A nanobody against Gp47

The surface of Gp47 that the nanobody covered ran across a pair of strands, parts of the neighbouring helices and loops, and the C-terminal tail. It mixed charged side chains with small hydrophobic patches and exposed backbone. All structures and binding outcomes here were computed, and none was tested by experiment.

The Gp47 sequence was: MDKKALLFERLRQRSESSLASGGDGFIFASMLAFDIGLNTRTIRGMLDSAVKNGTLEKKERGAGRAHKYRTIQ

The starting nanobody, of 121 residues, was: QVQLVESGGGLVQAGGSLRLSCAASGFTFSSNNMHWYRQAPGKEREWVAAILRIRGRTHYADSVKGRFTISRDNAKNTVYLQMNSLKPEDTAVYYCNVEMFRGNVVVDDYWGQGTQVTVSS

This is the structural model for those sequences.
């Protein structure tokens, strides 16, 4: 089961939809966890690895804010 | 301090062209993503175009693809939006936005004051 591939495709789709609606393309990890059916901690682990290796971007705002992720297009 | 100042807006007939400029100061221009957004009266803000820090790749909203071109001049710390084949639906205040990075993480973003574009039929 390739949950990682599904995660990145879902993120791509949601990032595109966000931009089309005037947003910034960044999507909460919790929303993606819901889509994929994995816990948020597992999802963040995969997403943070992709940020570190340069395939995704991450947005951090203020203490206590949930982290958001965007595909690099 | 980061400052973004848009200019080049105005009134133009449908089918005409305008070139918007966004002069930037207070940061290293080539290391940040730059975006254009627009907002028409009574509507939500809409993303228009981006020029990315990585290889200077460009992206466009479907509504402007083929008509608008984003570019930047790092020597002048300026990003441009060339708008061709303008339609009345392009009427809006156009805003320049910069995303500030630490590594692959956006830590801040800044907006210009906006410049009005009005396209008459």
């Amino acid at each position: 089961m390739d949950k990682k591939a599904l995660l990145f495709e879902r993120l791509r789709q949601r990032s595109e939809s966000s931009l089309a609606s005037g947003g910034d393309g960044f999507i909460f990890a919790s929303m993606l966890a819901f889509d994929i059916g994995l816990n948020t901690r597992t999802i963040r682990g995969m997403l943070d690895s992709a940020v570190k290796n340069g395939t995704l971007e991450k947005k951090e705002r203020g203490a206590g804010r949930a982290h958001k992720y965007r595909t690099i297009q | 301090q980061v400052q973004l100042v848009e200019s080049g807006g105005g009134l133009v007939q449908a089918g005409g062209s305008l070139r918007l400029s966004c002069a930037a100061s207070g940061f290293t221009f080539s290391s940040n993503n730059m975006h254009w957004y627009r907002q028409a009266p009574g509507k939500e803000r809409e993303w228009v175009a981006a020029i990315l820090r990585i290889r200077g790749r460009t992206h466009y909203a479907d509504s402007v693809k083929g008509r608008f071109t984003i570019s930047r001049d790092n020597a002048k710390n300026t990003v441009y939006l060339q708008m061709n084949s303008l339609k009345p639906e392009d009427t809006a205040v156009y805003y320049c936005n910069v995303e500030m990075f630490r590594g692959n993480v956006v830590v801040d973003d800044y907006w210009g004051q906006g410049t009005q574009v009005t396209v008459s039929s």

Residues are numbered sequentially along each chain, without an antibody numbering scheme. In the starting model, the binder's CDR3 ran alongside target residues Lys58 to Glu60, pairing backbone to backbone, while CDR2 reached target Ile72 and framework Trp47 rested against target Leu19. Each candidate was made from, and compared with, the best design so far, called the incumbent.

The first candidate, Ile54Val+Asn104Gly, altered CDR2 and CDR3 together, and predicted affinity decreased. Binder Ile54 had rested against target Ile72, and binder Asn104 had hydrogen-bonded to the backbone of target Val51 and paired its own backbone with Lys58. The candidate could not be placed reliably on the target. A shorter hydrophobic side chain or a more flexible loop might have been responsible, but the mutations could not be judged separately.

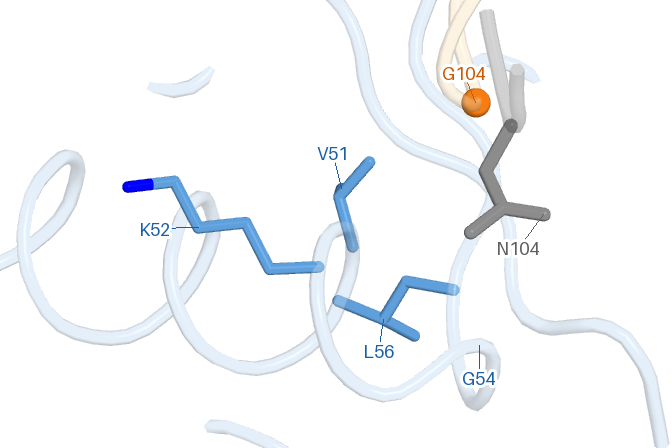
Asn104Gly with target Val51, Lys52, Gly54 and Leu56, showing the old side chain in gray, the new residue in orange and the target in blue. Only one of the repeated predictions is pictured each time, with dashes for its possible hydrogen bonds; the description keeps to bonds found in a majority of the models.

Asn104Thr, on its own, decreased predicted affinity. No dependable pose emerged to compare with the asparagine's bonds to target Val51 and Lys58. Threonine is also polar, but it branches right beside the backbone, which may have suited this part of CDR3 poorly.

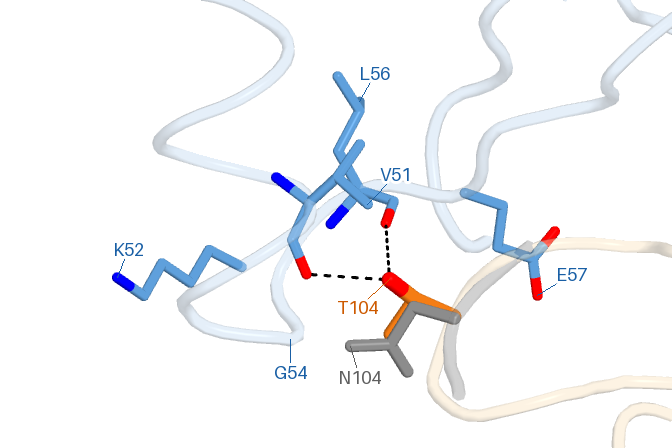
Asn104Thr with target Val51, Lys52, Gly54, Leu56 and Glu57.

With Asp109Asn, near the end of CDR3, predicted affinity increased. The aspartate had formed a salt bridge with target Arg61, whereas the neutral asparagine only grazed target Lys59, and binder Trp47 lost its contact with target Leu19. These losses did not explain the gain, though they suggested that the salt bridge was dispensable. This candidate became the incumbent.

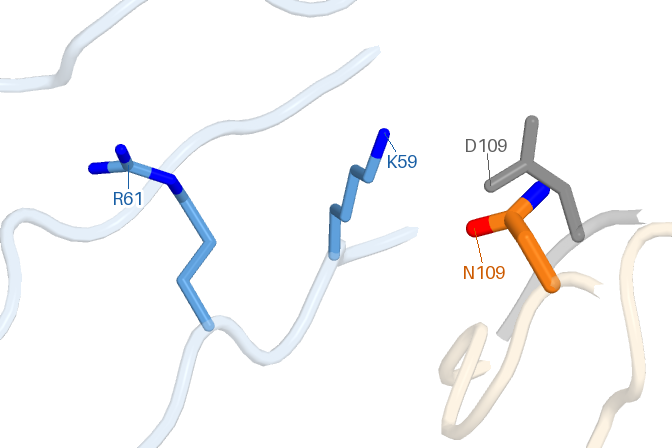
Asp109Asn with target Lys59 and Arg61.

Leu52Tyr, in CDR2, brought a large increase in predicted affinity. Both leucine and tyrosine lay against target Gln73, and the differences appeared around them. Binder Arg55 now pressed against target Ile72 and Gln73, and binder Arg57 formed a salt bridge with target Glu16. In exchange, Arg57 gave up a hydrogen bond to the Gln73 backbone, binder His59 stopped packing against Gln73, and binder Val106 lost its backbone pairing with target Glu60. The broad, rigid ring probably seated CDR2 so that its arginines met the target more favorably. Tyr52 was carried forward.

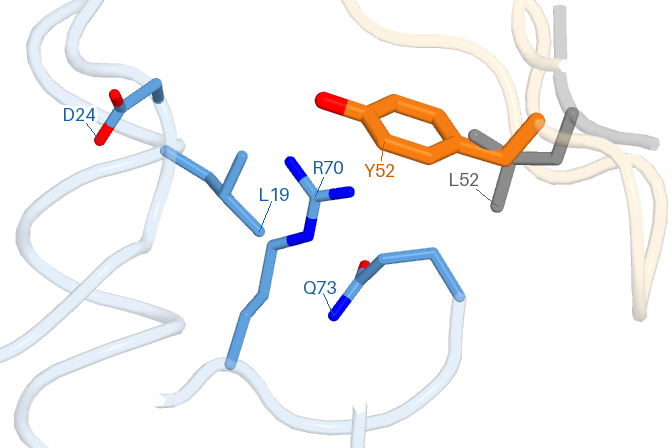
Leu52Tyr with target Leu19, Asp24, Arg70 and Gln73.

Ser31Ala, in CDR1, left predicted affinity essentially unchanged. Neither residue made lasting contact with Gp47, so the hydroxyl apparently contributed little. The incumbent was retained.

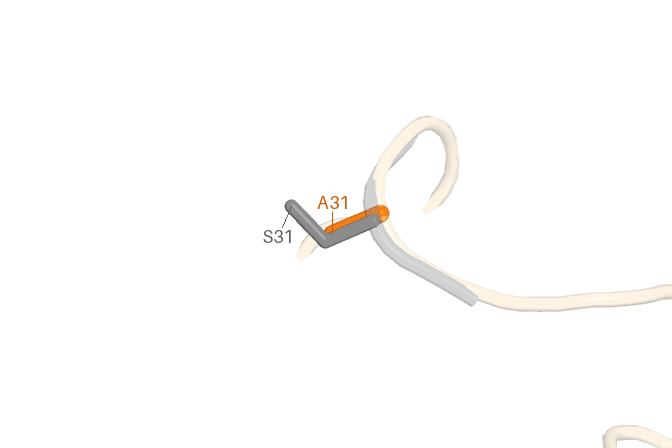
Ser31Ala, with no target residue near enough to draw.

Predicted affinity decreased with Val105Ala in CDR3. The valine had lain against target Lys58. The alanine touched Lys58 and Glu60, and binder Val106 regained its backbone pairing with Glu60, so the contacts alone did not account for the result. Valine favors an extended backbone and buries more surface, either of which could have mattered beside a target strand.

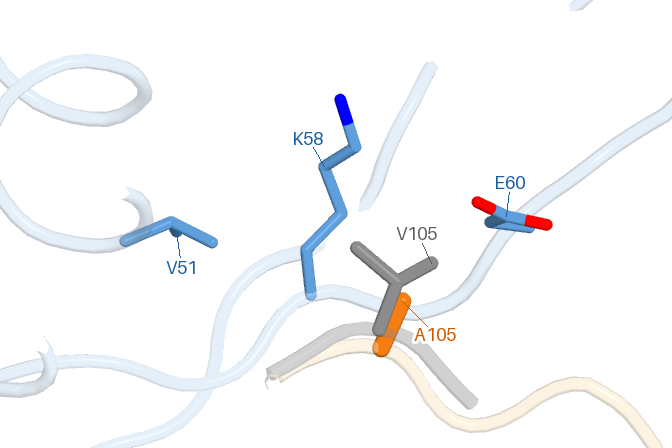
Val105Ala with target Val51, Lys58 and Glu60.

Arg55Thr, in CDR2, caused a large decrease in predicted affinity. The arginine had stretched along target Ile72 and Gln73 and shared a backbone hydrogen bond with Gln73, while threonine kept no stable contact. Its neighbours suffered too: binder Ile54 left target Ile72, and binder Arg57 lost its salt bridge to Glu16 and its backbone bond to Gln73. Binder His59 moved against Gln73 instead. A long side chain here seemed to anchor much of the loop to the target's tail.

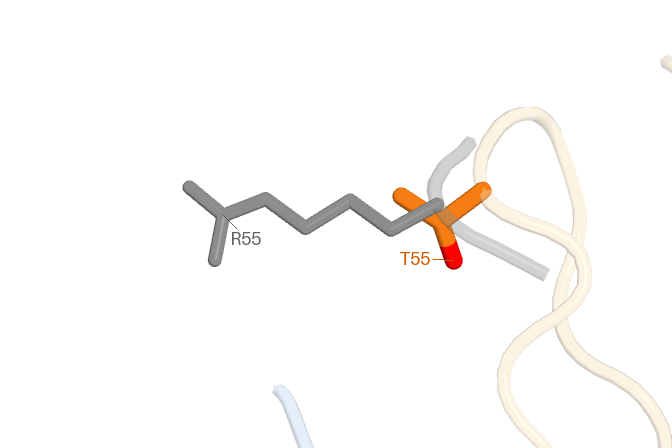
Arg55Thr, with the old binder laid onto the new pose and no target residue near enough to draw.

Arg55Lys made no appreciable difference to predicted affinity. Lysine reproduced the packing against target Ile72 and Gln73 and the backbone bond to Gln73. This implied that a long, positively charged side chain was sufficient and that arginine's guanidinium group was not essential. The incumbent kept Arg55.

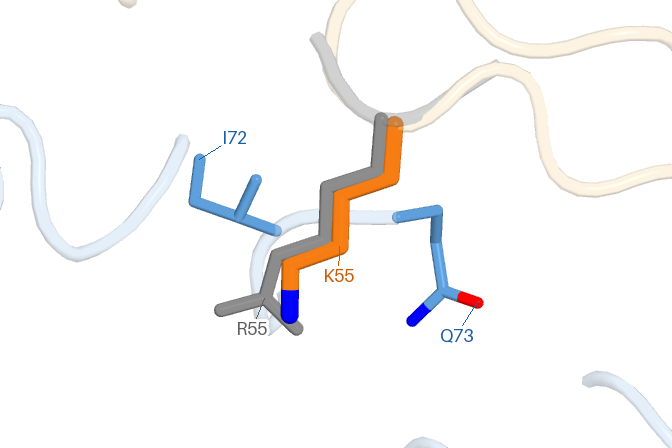
Arg55Lys with target Ile72 and Gln73.

For Asn104Tyr, in CDR3, predicted affinity stayed about level. The hydrogen bond to the backbone of target Val51 disappeared, but the ring settled against target Gly54, Glu57 and Ile72, and the backbone pairing with Lys58 survived. New packing plausibly compensated for the lost polar contact, in a position with room for a large residue. Asn104 remained in the incumbent.

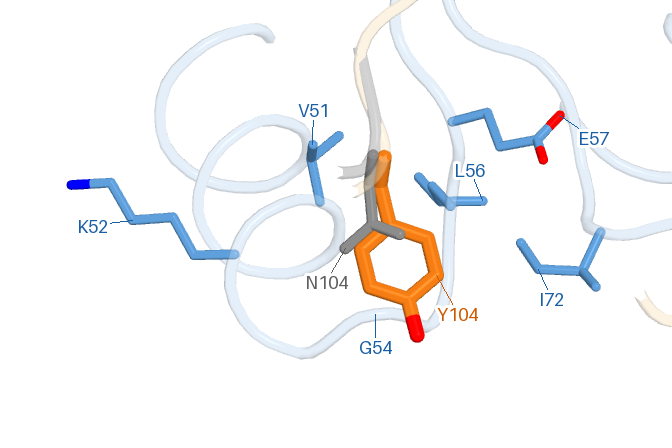
Asn104Tyr with target Val51, Lys52, Gly54, Leu56, Glu57 and Ile72.

Ile54Tyr, in CDR2, decreased predicted affinity. Tyrosine still touched target Ile72, as isoleucine had, but binder Arg55 exchanged its packing against Ile72 for a hydrogen bond to that residue's backbone. Binder Asn104 also switched its hydrogen bond from the backbone of target Val51 to that of Leu56. The ring may have fitted this small hydrophobic patch less well and disturbed its neighbours.

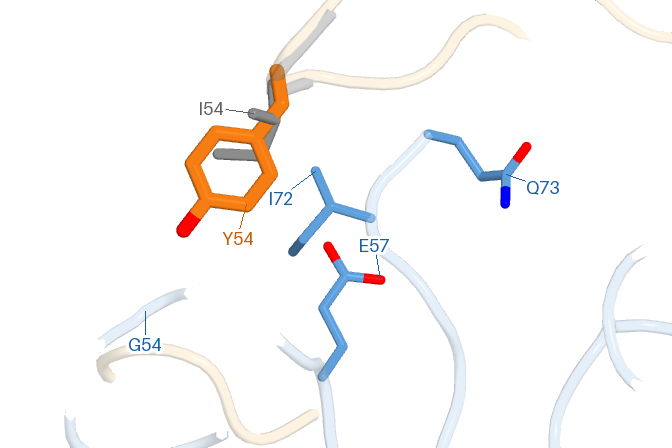
Ile54Tyr with target Gly54, Glu57, Ile72 and Gln73.

A large decrease in predicted affinity followed Tyr52Ser in CDR2. Unlike tyrosine, serine did not stay in touch with target Gln73. Binder Arg55 lost its packing against Ile72 and Gln73, and the salt bridge from binder Arg57 to target Glu16 broke. Binder His59 returned to Gln73 and Val106 to Glu60, much as with leucine at position 52. A hydroxyl without the ring appeared unable to support the loop.

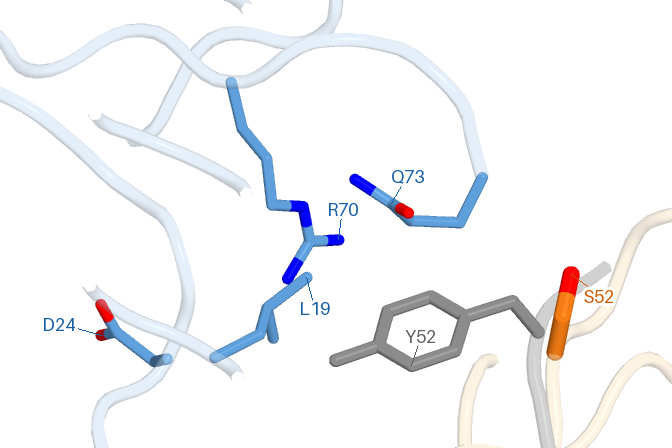
Tyr52Ser with target Leu19, Asp24, Arg70 and Gln73.

Tyr52Met decreased predicted affinity. Methionine maintained the contact with target Gln73, and nothing else changed detectably, so the contacts offered no clear explanation. Its flexible chain may have filled the space less firmly than a flat ring.

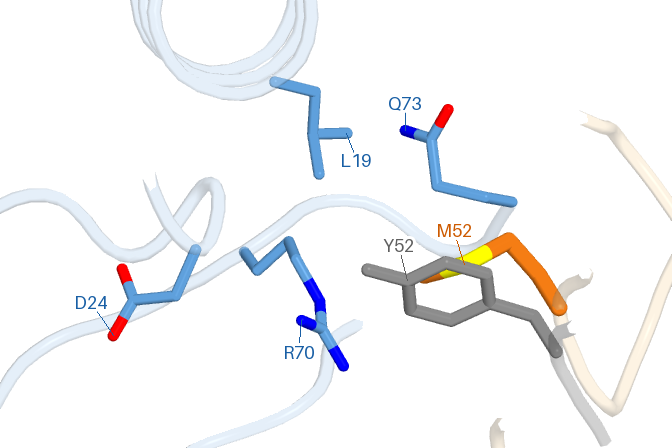
Tyr52Met with target Leu19, Asp24, Arg70 and Gln73.

With Tyr52Thr, predicted affinity decreased. Threonine still reached target Gln73, and binder His59 moved against it too, but the Arg55 packing and the bridge from binder Arg57 to target Glu16 were lost. Touching Gln73 was evidently not enough: among the residues tried at position 52, only the longer tyrosine and methionine preserved that arrangement.

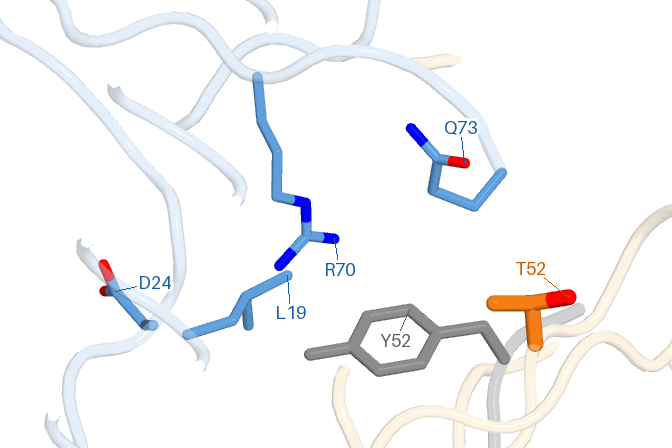
Tyr52Thr with target Leu19, Asp24, Arg70 and Gln73.

The CDR1 pair Ser31Ala+Asn33Asp increased predicted affinity. Position 31 still made no lasting contact. Binder Asn33 had only brushed target Glu57 and Arg70, whereas Asp33 formed a salt bridge with Arg70, despite lying near the like charge of Glu57. Binder Glu99 gave up its own bridge to Arg70, Tyr52 gained packing against it, and Arg53 came close to its positive charge. Binder His59 traded a hydrogen bond with target Gln73 for one to the Leu19 backbone, and binder Asn104 released target Val51. Because Ser31Ala alone had been neutral, the new charge pair was the likely source of the gain. Both mutations entered the incumbent.

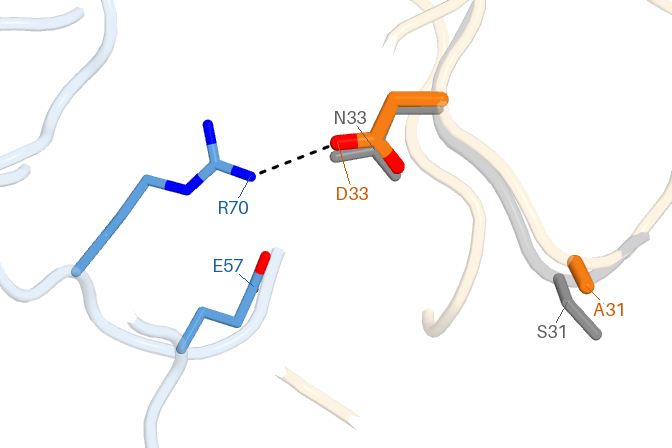
Ser31Ala+Asn33Asp with target Glu57 and Arg70.

Phe101Leu, in CDR3, decreased predicted affinity sharply. The phenylalanine had lain against target Glu57, and with leucine the model found no trustworthy pose. A flat ring may have covered the glutamate's hydrocarbon stem in a way that a smaller, branched side chain could not.

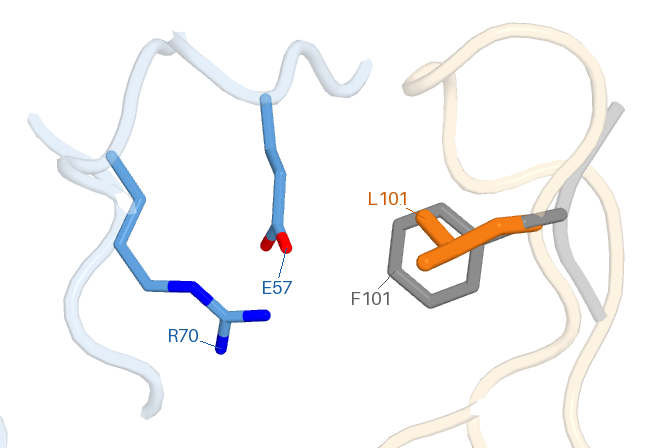
Phe101Leu with target Glu57 and Arg70.

Phe101Leu+Asn109Asp, both in CDR3, produced a large decrease in predicted affinity. Leucine made only glancing contact with target Glu57. Binder Asn109 had had no stable partner, and aspartate restored the salt bridge to target Arg61. Binder Val106 paired with target Glu60 again, while binder Arg55 lost its packing against Ile72. The recovered bridge did not make up for the missing ring, whose removal had been very costly by itself.

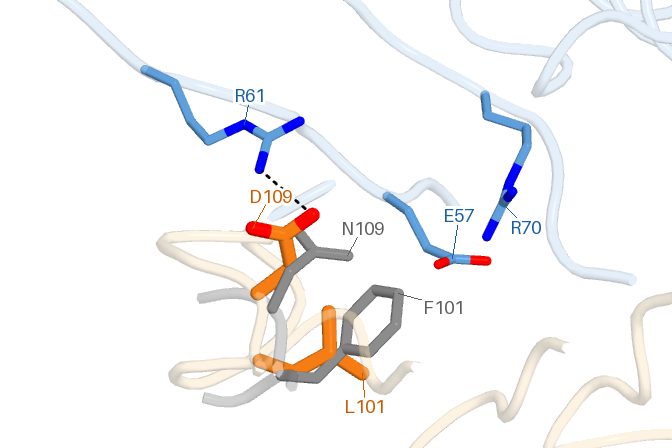
Phe101Leu+Asn109Asp with target Glu57, Arg61 and Arg70.

Predicted affinity decreased steeply with Arg53Tyr in CDR2. The arginine had formed a salt bridge with target Glu57 while sitting near target Arg70, and the tyrosine candidate could not be positioned with confidence. Pairing with Glu57 probably outweighed any repulsion from Arg70, and the positive charge may also have eased the close approach of binder Asp33 to Glu57.

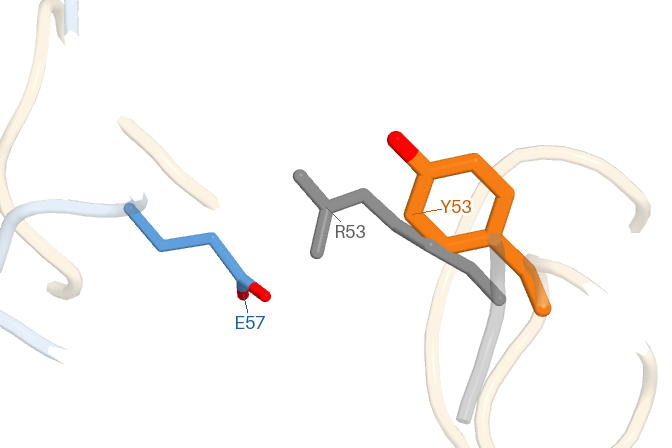
Arg53Tyr, laid onto the incumbent's pose, with target Glu57.

The best design overall carried Ser31Ala+Asn33Asp+Leu52Tyr+Asp109Asn. Its predicted affinity was far higher than that of the starting nanobody, although the modelled interface was only moderately confident.

Its sequence was: QVQLVESGGGLVQAGGSLRLSCAASGFTFSANDMHWYRQAPGKEREWVAAIYRIRGRTHYADSVKGRFTISRDNAKNTVYLQMNSLKPEDTAVYYCNVEMFRGNVVVDNYWGQGTQVTVSS

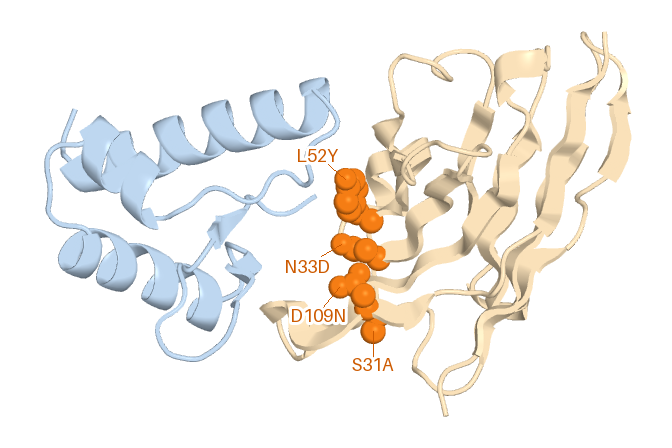
The whole final complex, with Gp47 in pale blue, the nanobody in pale orange and the side chains that differ from the start as orange spheres.

The predictions favored a binder that gripped the Gp47 tail, Ile72 and Gln73, with CDR2. That called for tyrosine at binder position 52, isoleucine at 54 and a long arginine or lysine at 55, with Arg57 reaching target Glu16. The target's Glu57 and Arg70 were best met by opposite charges, binder Arg53 and Asp33 respectively, with the ring of Phe101 against Glu57. Along the target strand at Lys58 and Lys59, the models favored backbone pairing from CDR3, with asparagine or tyrosine at 104 and valine at 105. Neutral asparagine was preferred at 109, and position 31 accepted serine or alanine. The choices to avoid, by these predictions, were small or flexible residues at 52, threonine at 55 or 104, tyrosine at 53 or 54, leucine at 101 and alanine at 105.